Designing a minibinder against the stress response translation initiation inhibitor YciH

Target, YciH from a Planctomycetota bacterium: MGIVWDSESGQACPLCRRPVKSCRCVRTPVQPDTDGIVRLRIEKGGRKGKTVTVVTGLPVDGLRDLVKALKKRCGTGGSVKDTQVEFQGDHRDVIRAELVQRGLIVRG

Starting binder, 68 residues: PPPFDPGDMELFNDVADEVFADMGVKPVTDDLENRLEKTFYREMPEPENLEEYKRLMRKALRKVLGLD

Structure prediction before any mutation:
Amino acid sequence: MGIVWDSESGQACPLCRRPVKSCRCVRTPVQPDTDGIVRLRIEKGGRKGKTVTVVTGLPVDGLRDLVKALKKRCGTGGSVKDTQVEFQGDHRDVIRAELVQRGLIVRG
Amino acid sequence: PPPFDPGDMELFNDVADEVFADMGVKPVTDDLENRLEKTFYREMPEPENLEEYKRLMRKALRKVLGLD
Repeated sequence: MGIVWDSESGQACPLCRRPVKSCRCVRTPVQPDTDGIVRLRIEKGGRKGKTVTVVTGLPVDGLRDLVKALKKRCGTGGSVKDTQVEFQGDHRDVIRAELVQRGLIVRG
Repeated sequence: PPPFDPGDMELFNDVADEVFADMGVKPVTDDLENRLEKTFYREMPEPENLEEYKRLMRKALRKVLGLD
């Protein structure tokens, strides 16, 4: 073989099309494969009983940009944790409004 | 190692405690911390690394306290 390069060297991730060794897709999906409904709930997980708004069922596509927009709209921290997204404080009304505006079905 | 996450709540708590201590501020209630958080996430650019994160949080706290 005189040619040592090709357009797809080795294994490529079927989701992001990057080489597997540089792929950062999580093996466990962020969103579940459920009924397509985004769900909101409140958990107490912070210092001094501070609340956390937990969001499940969000689509994977564009999730990073969505979380960024939600952090700014809420004026709080927020990040993806395994299979859910968490925001500091109780922001269910603000989060619901933003998600509905984006065409998502929201419960909670 | 996890990527830098400017939205991480533990990072916020750790850096806010550091910045409060450095500036000699003790938040007796949650009000100061809440105003800092809102100012930091709404009014500051999103930091690209920990060094910028700390700098921007100090800037946000000064703004909340009326020092800048």

The site centres on the target's G75, T76 and G77, a loop leading into a strand at G78 and S79. With so much glycine, this stretch offers mostly backbone to pack against. The helix before it carries K68, K71, K72, R73 and C74, another strand supplies Q88, and a separate loop holds R47, K48 and K50, so the surroundings are rich in positive charge.

The starting binder meets this surface with G7 in its N-terminal loop, M9 in helix 1, E33, E37, Y41 and R42 in helix 2, and E46 in the following loop. All structures and binding changes here are computed predictions, not measurements. Each step is compared with the baseline, meaning the best design so far, and every substitution is in the binder.

1. The predicted binding call for E37G is a large loss. In the baseline, E37 reaches from helix 2 to lie against the target's T76 and Q88 and hydrogen bond to the backbone of G77. With glycine there, the binder cannot be placed on the target with confidence. Glycine removes the whole side chain and is a poor helix former, so lost packing and a less stable helix are both plausible causes. E37 stays.

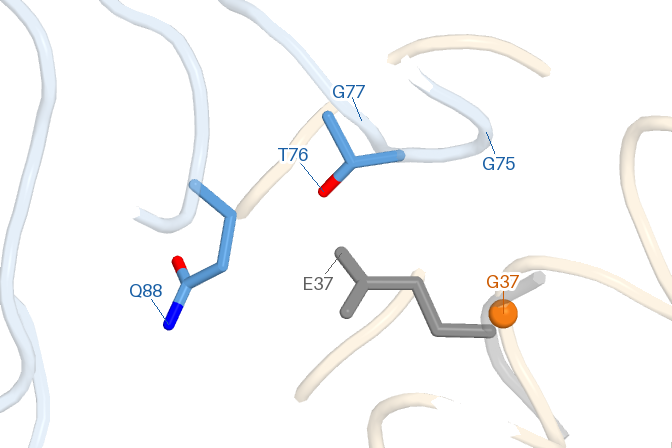
E37G beside target residues G75, T76, G77 and Q88, with the old side chain in gray, the new residue in orange and the target's residues in blue. Only one of the repeated predictions is pictured each time, with dashes for its possible hydrogen bonds; the discussion ignores those that don't recur across predictions.

2. Given R42T, the variant is expected to fall far short of the baseline in binding. R42, on helix 2, hydrogen bonds to the backbone of the target's R73 and rests against G75. The variant has no reliable bound structure. Threonine is much shorter than arginine and branches close to the backbone, so it probably cannot reach the end of the target's helix, and it may sit less comfortably in its own. The substitution is dropped.

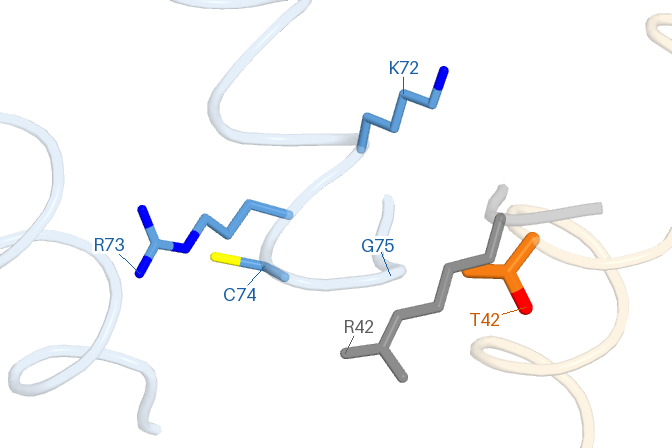
R42T with target residues K72, R73, C74 and G75.

3. D8M/E46I seems to diminish predicted affinity sharply. Both positions are in binder loops. D8 only grazes the target's G78, S79 and K81, whereas E46 lies against K68 and forms salt bridges with K68 and K71. Two negative charges are removed beside a lysine-rich surface, which may be why no convincing complex emerges. This step cannot divide the blame between the substitutions, and neither is kept.

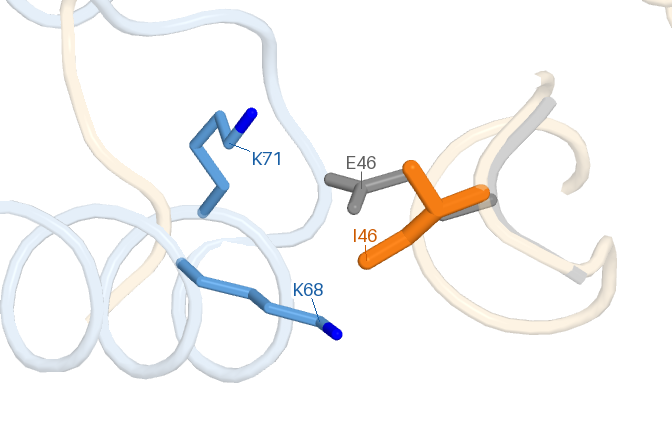
E46I, with the variant laid onto the earlier design's pose, beside target residues K68 and K71.

4. Variant E46L, scored against the target, shows a large loss in computed affinity. Here position 46 changes alone, and that is enough to leave the binding mode uncertain. Leucine could in principle touch the hydrocarbon part of a lysine, but it cannot pair with the charges of the target's K68 and K71. The likely lesson is that the carboxylate matters here, which also fits the result with isoleucine. E46 stays.

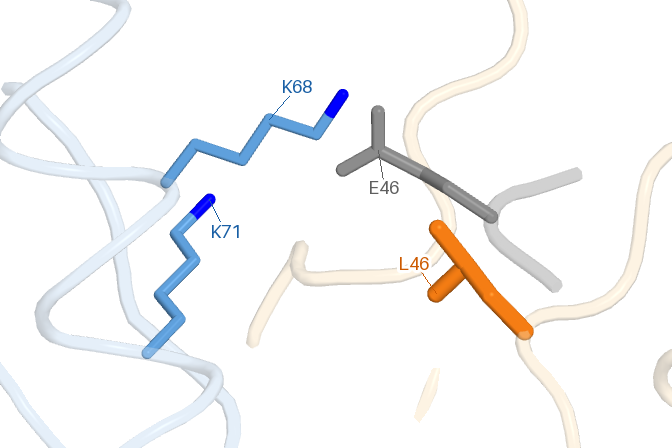
E46L with target residues K68 and K71.

5. For D8Y, the predicted binding call is a loss. The aspartate makes only glancing contact with the target's G78, S79 and K81, and the tyrosine variant gives no dependable pose, so the contacts do not explain much. A longer-range attraction to K81, or a role for aspartate in shaping the loop just before helix 1, would fit both this result and the variant containing D8M. The baseline is unchanged.

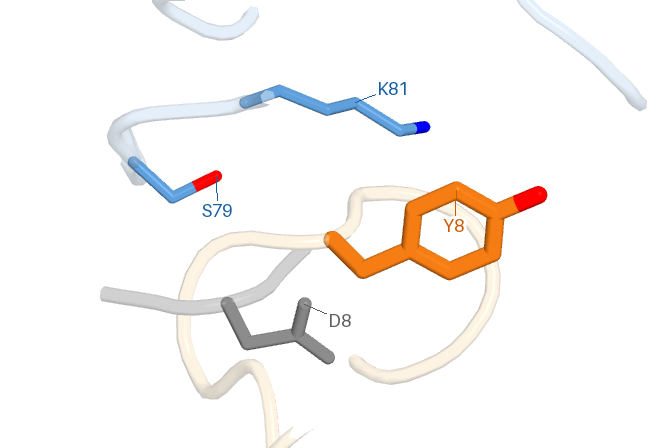
D8Y near target residues S79 and K81.

6. With D5N, the variant is expected to bind less well than the baseline. D5, in the N-terminal loop, only brushes the target's G78 and S79, yet the variant cannot be docked confidently. Asparagine keeps roughly the same size while giving up the charge and replacing an oxygen with a hydrogen bond donor. That suggests the carboxylate is useful near this basic surface, although the sparse contacts do not establish it. D5 is retained.

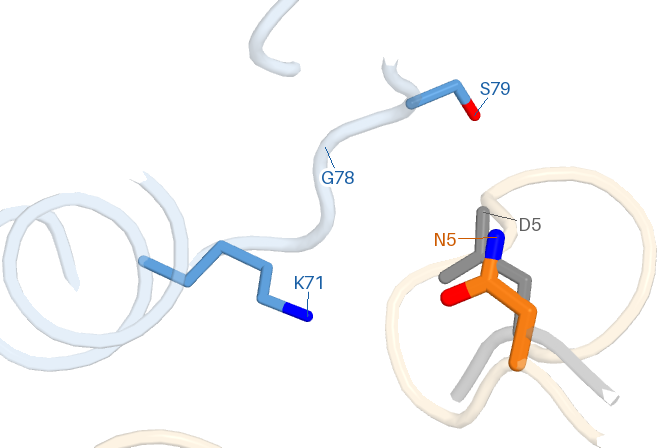
D5N with target residues K71, G78 and S79.

7. G7Q appears to diminish modelled affinity greatly. The binder's G7 makes a backbone-to-backbone hydrogen bond with the target's G78, and no trustworthy interface is found once it is replaced. Glutamine has the same backbone groups, but such a bond needs the two chains to come close. A side chain probably obstructs that approach or disfavors a loop shape that glycine adopts easily. The starting design remains the baseline.

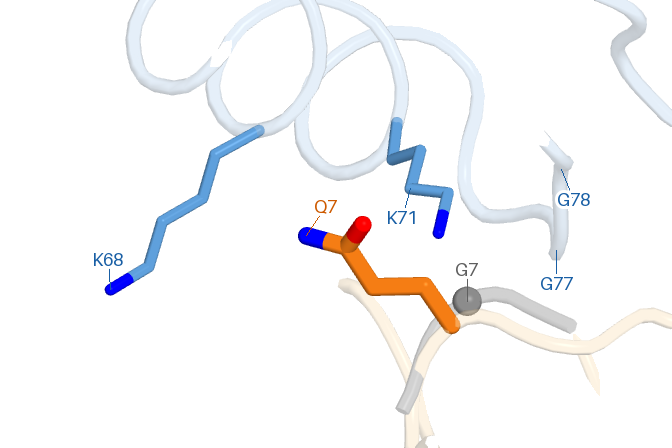
G7Q with target residues K68, K71, G77 and G78.

8. Variant E10D/Y41F comes out with a gain in predicted affinity. On helix 1, E10 has no consistent partner, while the shorter D10 lies against the target's R47 and forms a salt bridge with it. On helix 2, F41 covers the target's G75, T76 and G77 just as tyrosine does, so the hydroxyl looks dispensable. Nearby, the binder's M9 trades contact with the target's E86 for G77, and the hydrogen bond from the binder's E37 moves from the G77 backbone to T76. The new salt bridge is an appealing explanation, but neither substitution is tested alone. Both enter the new baseline.

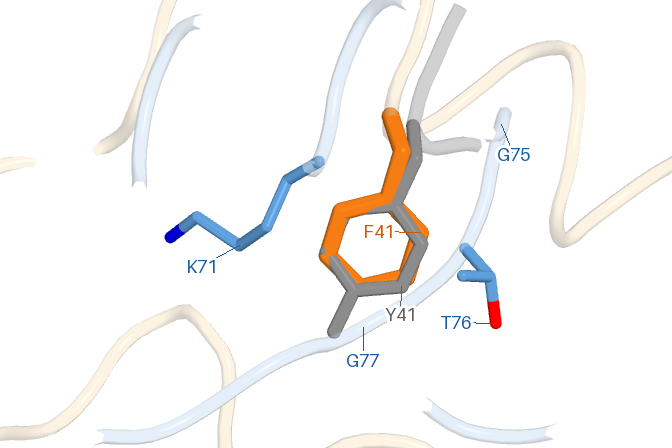
Y41F with target residues K71, G75, T76 and G77.

9. The computed binding call for F41Q is a large loss. In the baseline, the F41 ring lies across the target's G75, T76 and G77, where the glycines leave flat peptide groups open to an aromatic face. Glutamine is flexible and polar, and it presumably cannot provide the same broad contact. No well-defined complex is obtained, and F41 stays.

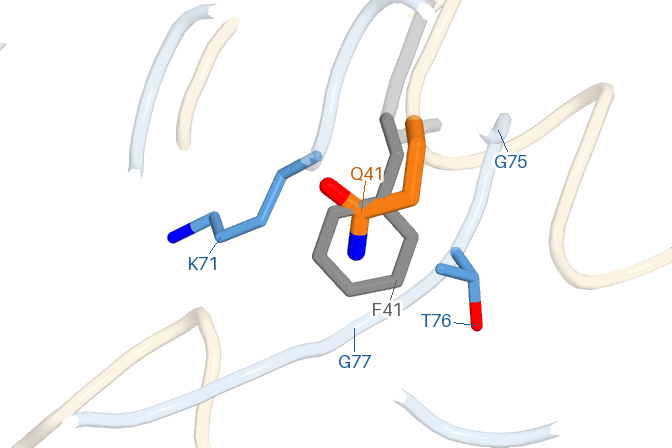
F41Q with target residues K71, G75, T76 and G77.

10. Given F41N/E46D, binding is expected to fall well below the baseline. Asparagine puts a small amide in place of the ring covering the target's G75 to G77. Aspartate keeps the charge at position 46 but is one methylene shorter than the glutamate, which at this point touches the target's K68 and pairs with K71. The variant's placement is unresolved. Step 9 suggests that losing the ring could be enough, so the effect of E46D itself is unknown. Both are discarded.

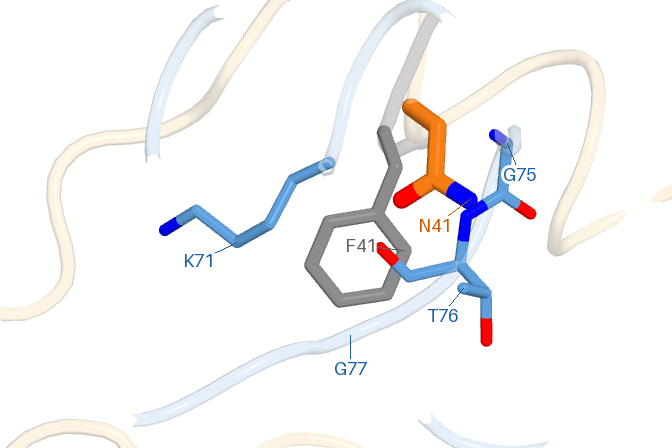
F41N, with the variant superimposed on the earlier design's pose, beside target residues K71, G75, T76 and G77.

11. F41H seems to weaken predicted affinity severely. Histidine keeps a flat ring, yet the phenylalanine's contact with the target's G75, T76 and G77 gives way to an uncertain pose. Imidazole is smaller and more polar than a phenyl ring, and more costly to take out of water. Aromatic character alone is apparently insufficient, and the baseline keeps F41.

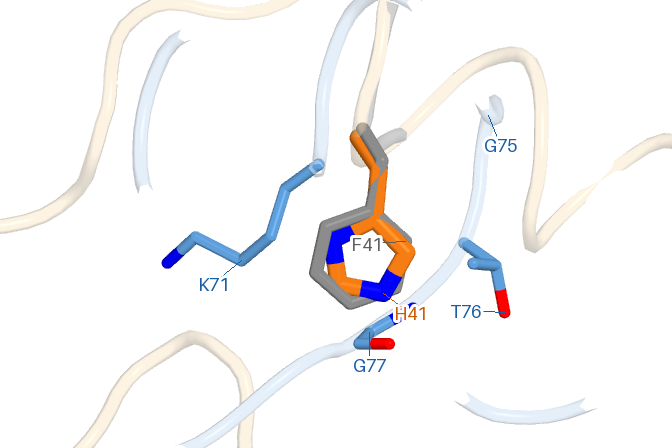
F41H, with the variant laid onto the earlier design's pose, beside target residues K71, G75, T76 and G77.

12. Variant N13Y, assessed against the target, shows a gain in modelled affinity. N13, on helix 1, touches only the target's R47. Tyrosine keeps that contact, extends to K48 and hydrogen bonds to K50 and Q88, while the binder's E37 also picks up a hydrogen bond to Q88. Tyrosine probably suits this spot because its ring can lie along the long arginine and lysine side chains while its hydroxyl reaches polar groups. N13Y is carried forward.

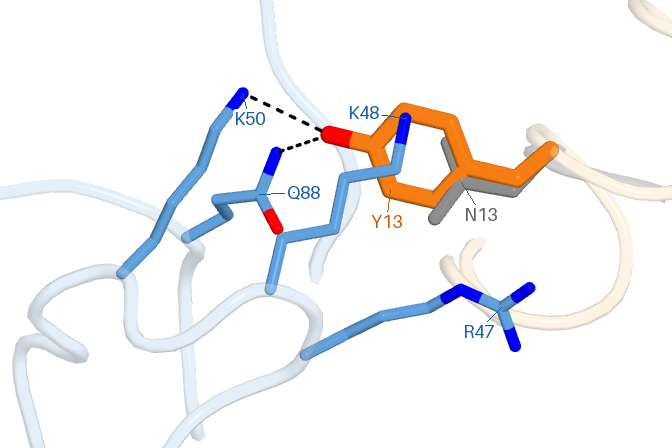
N13Y with target residues R47, K48, K50 and Q88.

13. The predicted binding call for E37L is a gain. The glutamate sits against the target's T76 and hydrogen bonds to T76 and Q88, and leucine keeps only the packing. Elsewhere, the binder's F41 gains contact with the target's K71, and Y13 loses its hydrogen bond to K50. Giving up hydrogen bonds can pay when they barely offset the cost of partly burying a charge. Together with E37G, this suggests that position 37 needs a helix-friendly side chain with enough bulk to meet T76, and that it need not be polar. E37L joins the baseline.

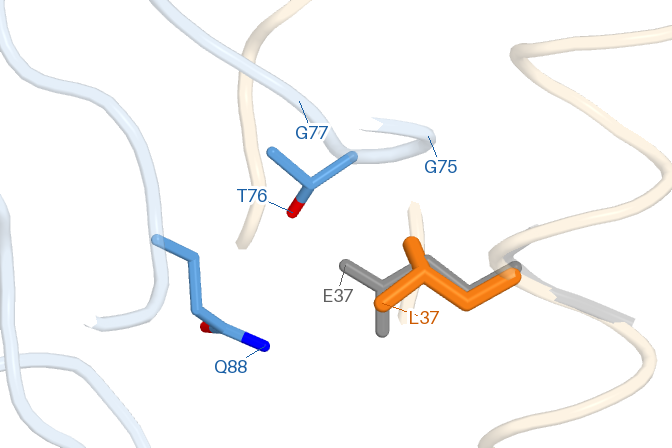
E37L with target residues G75, T76, G77 and Q88.

14. With D5Y/D14E, the variant is expected to bind far more weakly than the baseline. By now the binder's D5 hydrogen bonds to the target's S79, and D14 on helix 1 forms a salt bridge with R47. Tyrosine replaces a small acid with a bulky neutral ring, while glutamate keeps the charge at 14 but moves it outward. Either could upset its contact, and there is no credible bound structure to help tell them apart. Neither is adopted.

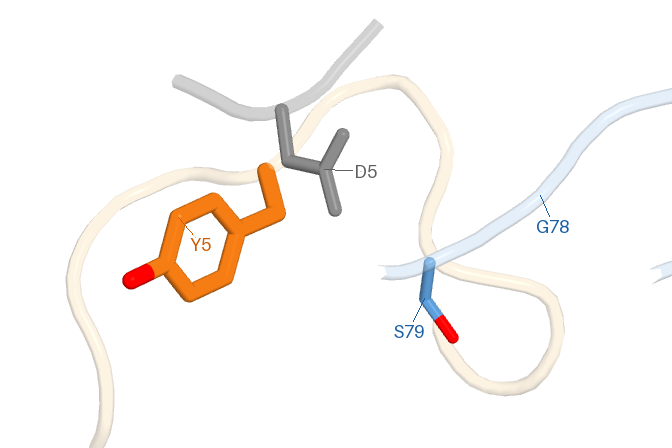
D5Y, from the D5Y/D14E variant, with target residues G78 and S79.

15. D5Y alone also appears to diminish computed affinity greatly. The aspartate that bonds to the target's S79 is gone, and the binder again has no clear position on the target. This substitution is therefore sufficient to account for the previous result, which leaves D14E unjudged. Since the similarly sized asparagine also loses ground, the charge probably matters here, and tyrosine's bulk may add to the penalty. D5 stays.

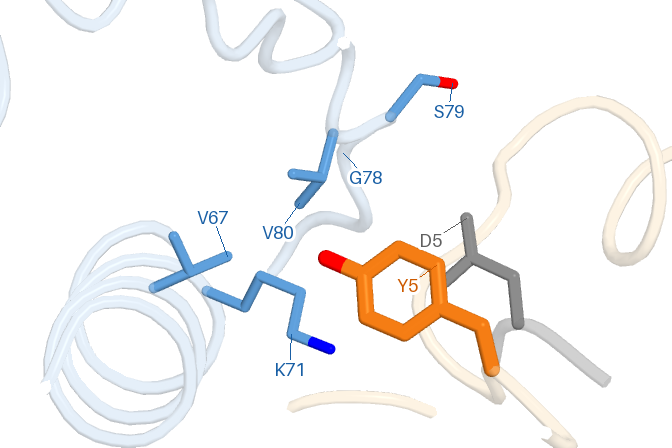
D5Y with target residues V67, K71, G78, S79 and V80.

16. Variant F41L registers a large loss in predicted affinity. The baseline's F41 spans the target's K71, G75, T76 and G77, whereas the leucine variant yields no reliable complex. Leucine is hydrophobic, but it is branched and lacks a flat face. Taken with the glutamine and histidine results, this points to a need for a broad, largely nonpolar ring. F41 is kept.

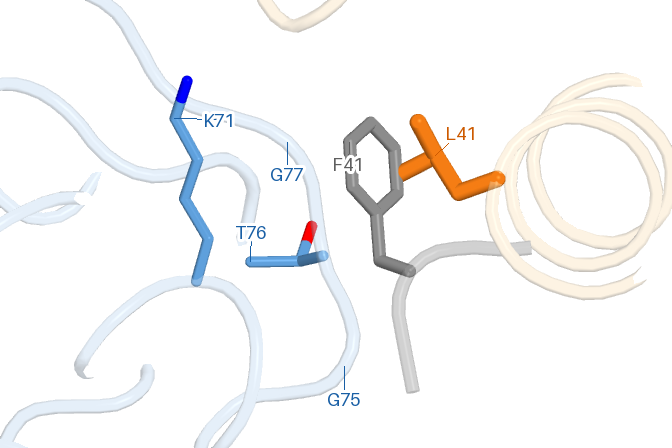
F41L with target residues K71, G75, T76 and G77.

The best design overall is the one from step 13, E10D/N13Y/E37L/Y41F: PPPFDPGDMDLFYDVADEVFADMGVKPVTDDLENRLLKTFFREMPEPENLEEYKRLMRKALRKVLGLD

It is predicted to bind far better than the starting design, and its interface is modelled with confidence.

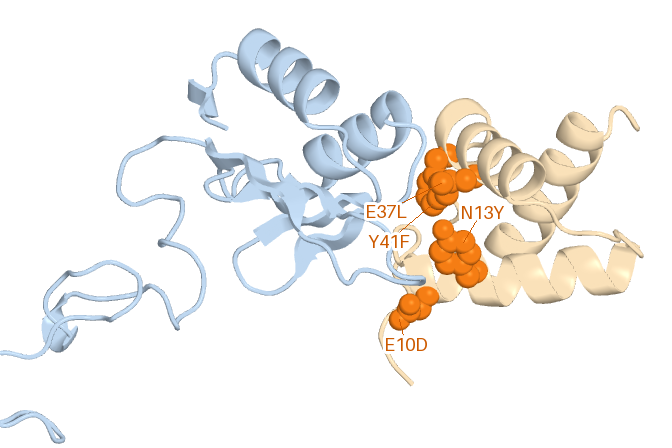
The whole final complex, with the target in pale blue, the binder in pale orange and the side chains of E10D/N13Y/E37L/Y41F as orange spheres.

At the centre of this site, the predictions favor close packing against the target's glycine-rich stretch. That means a phenylalanine-type ring at binder position 41 over G75 to G77, leucine at 37 against T76, and glycine at 7 for the backbone bond to G78. The binder's R42 is best left as arginine, which in the final model touches the target's G75 and makes a backbone hydrogen bond with K72. Tyrosine is favored at 13, where it links the target's R47 and K48 with Q88.

Around that centre, the predictions favor acidic side chains: the binder's E46 for the target's K71, and D5 for S79. The binder's D10 and D14 both pair with the target's R47, though their separate contributions are not isolated. The binder's E33, paired with K48, and M9, against G77 and Q88, also belong to the interface but are untested. The changes to avoid, on these predictions, are removing the acids at 5, 8 or 46, adding bulk at 7, cutting back the side chain to glycine at 37 or threonine at 42, and replacing the ring at 41 with something smaller, whether polar or aliphatic.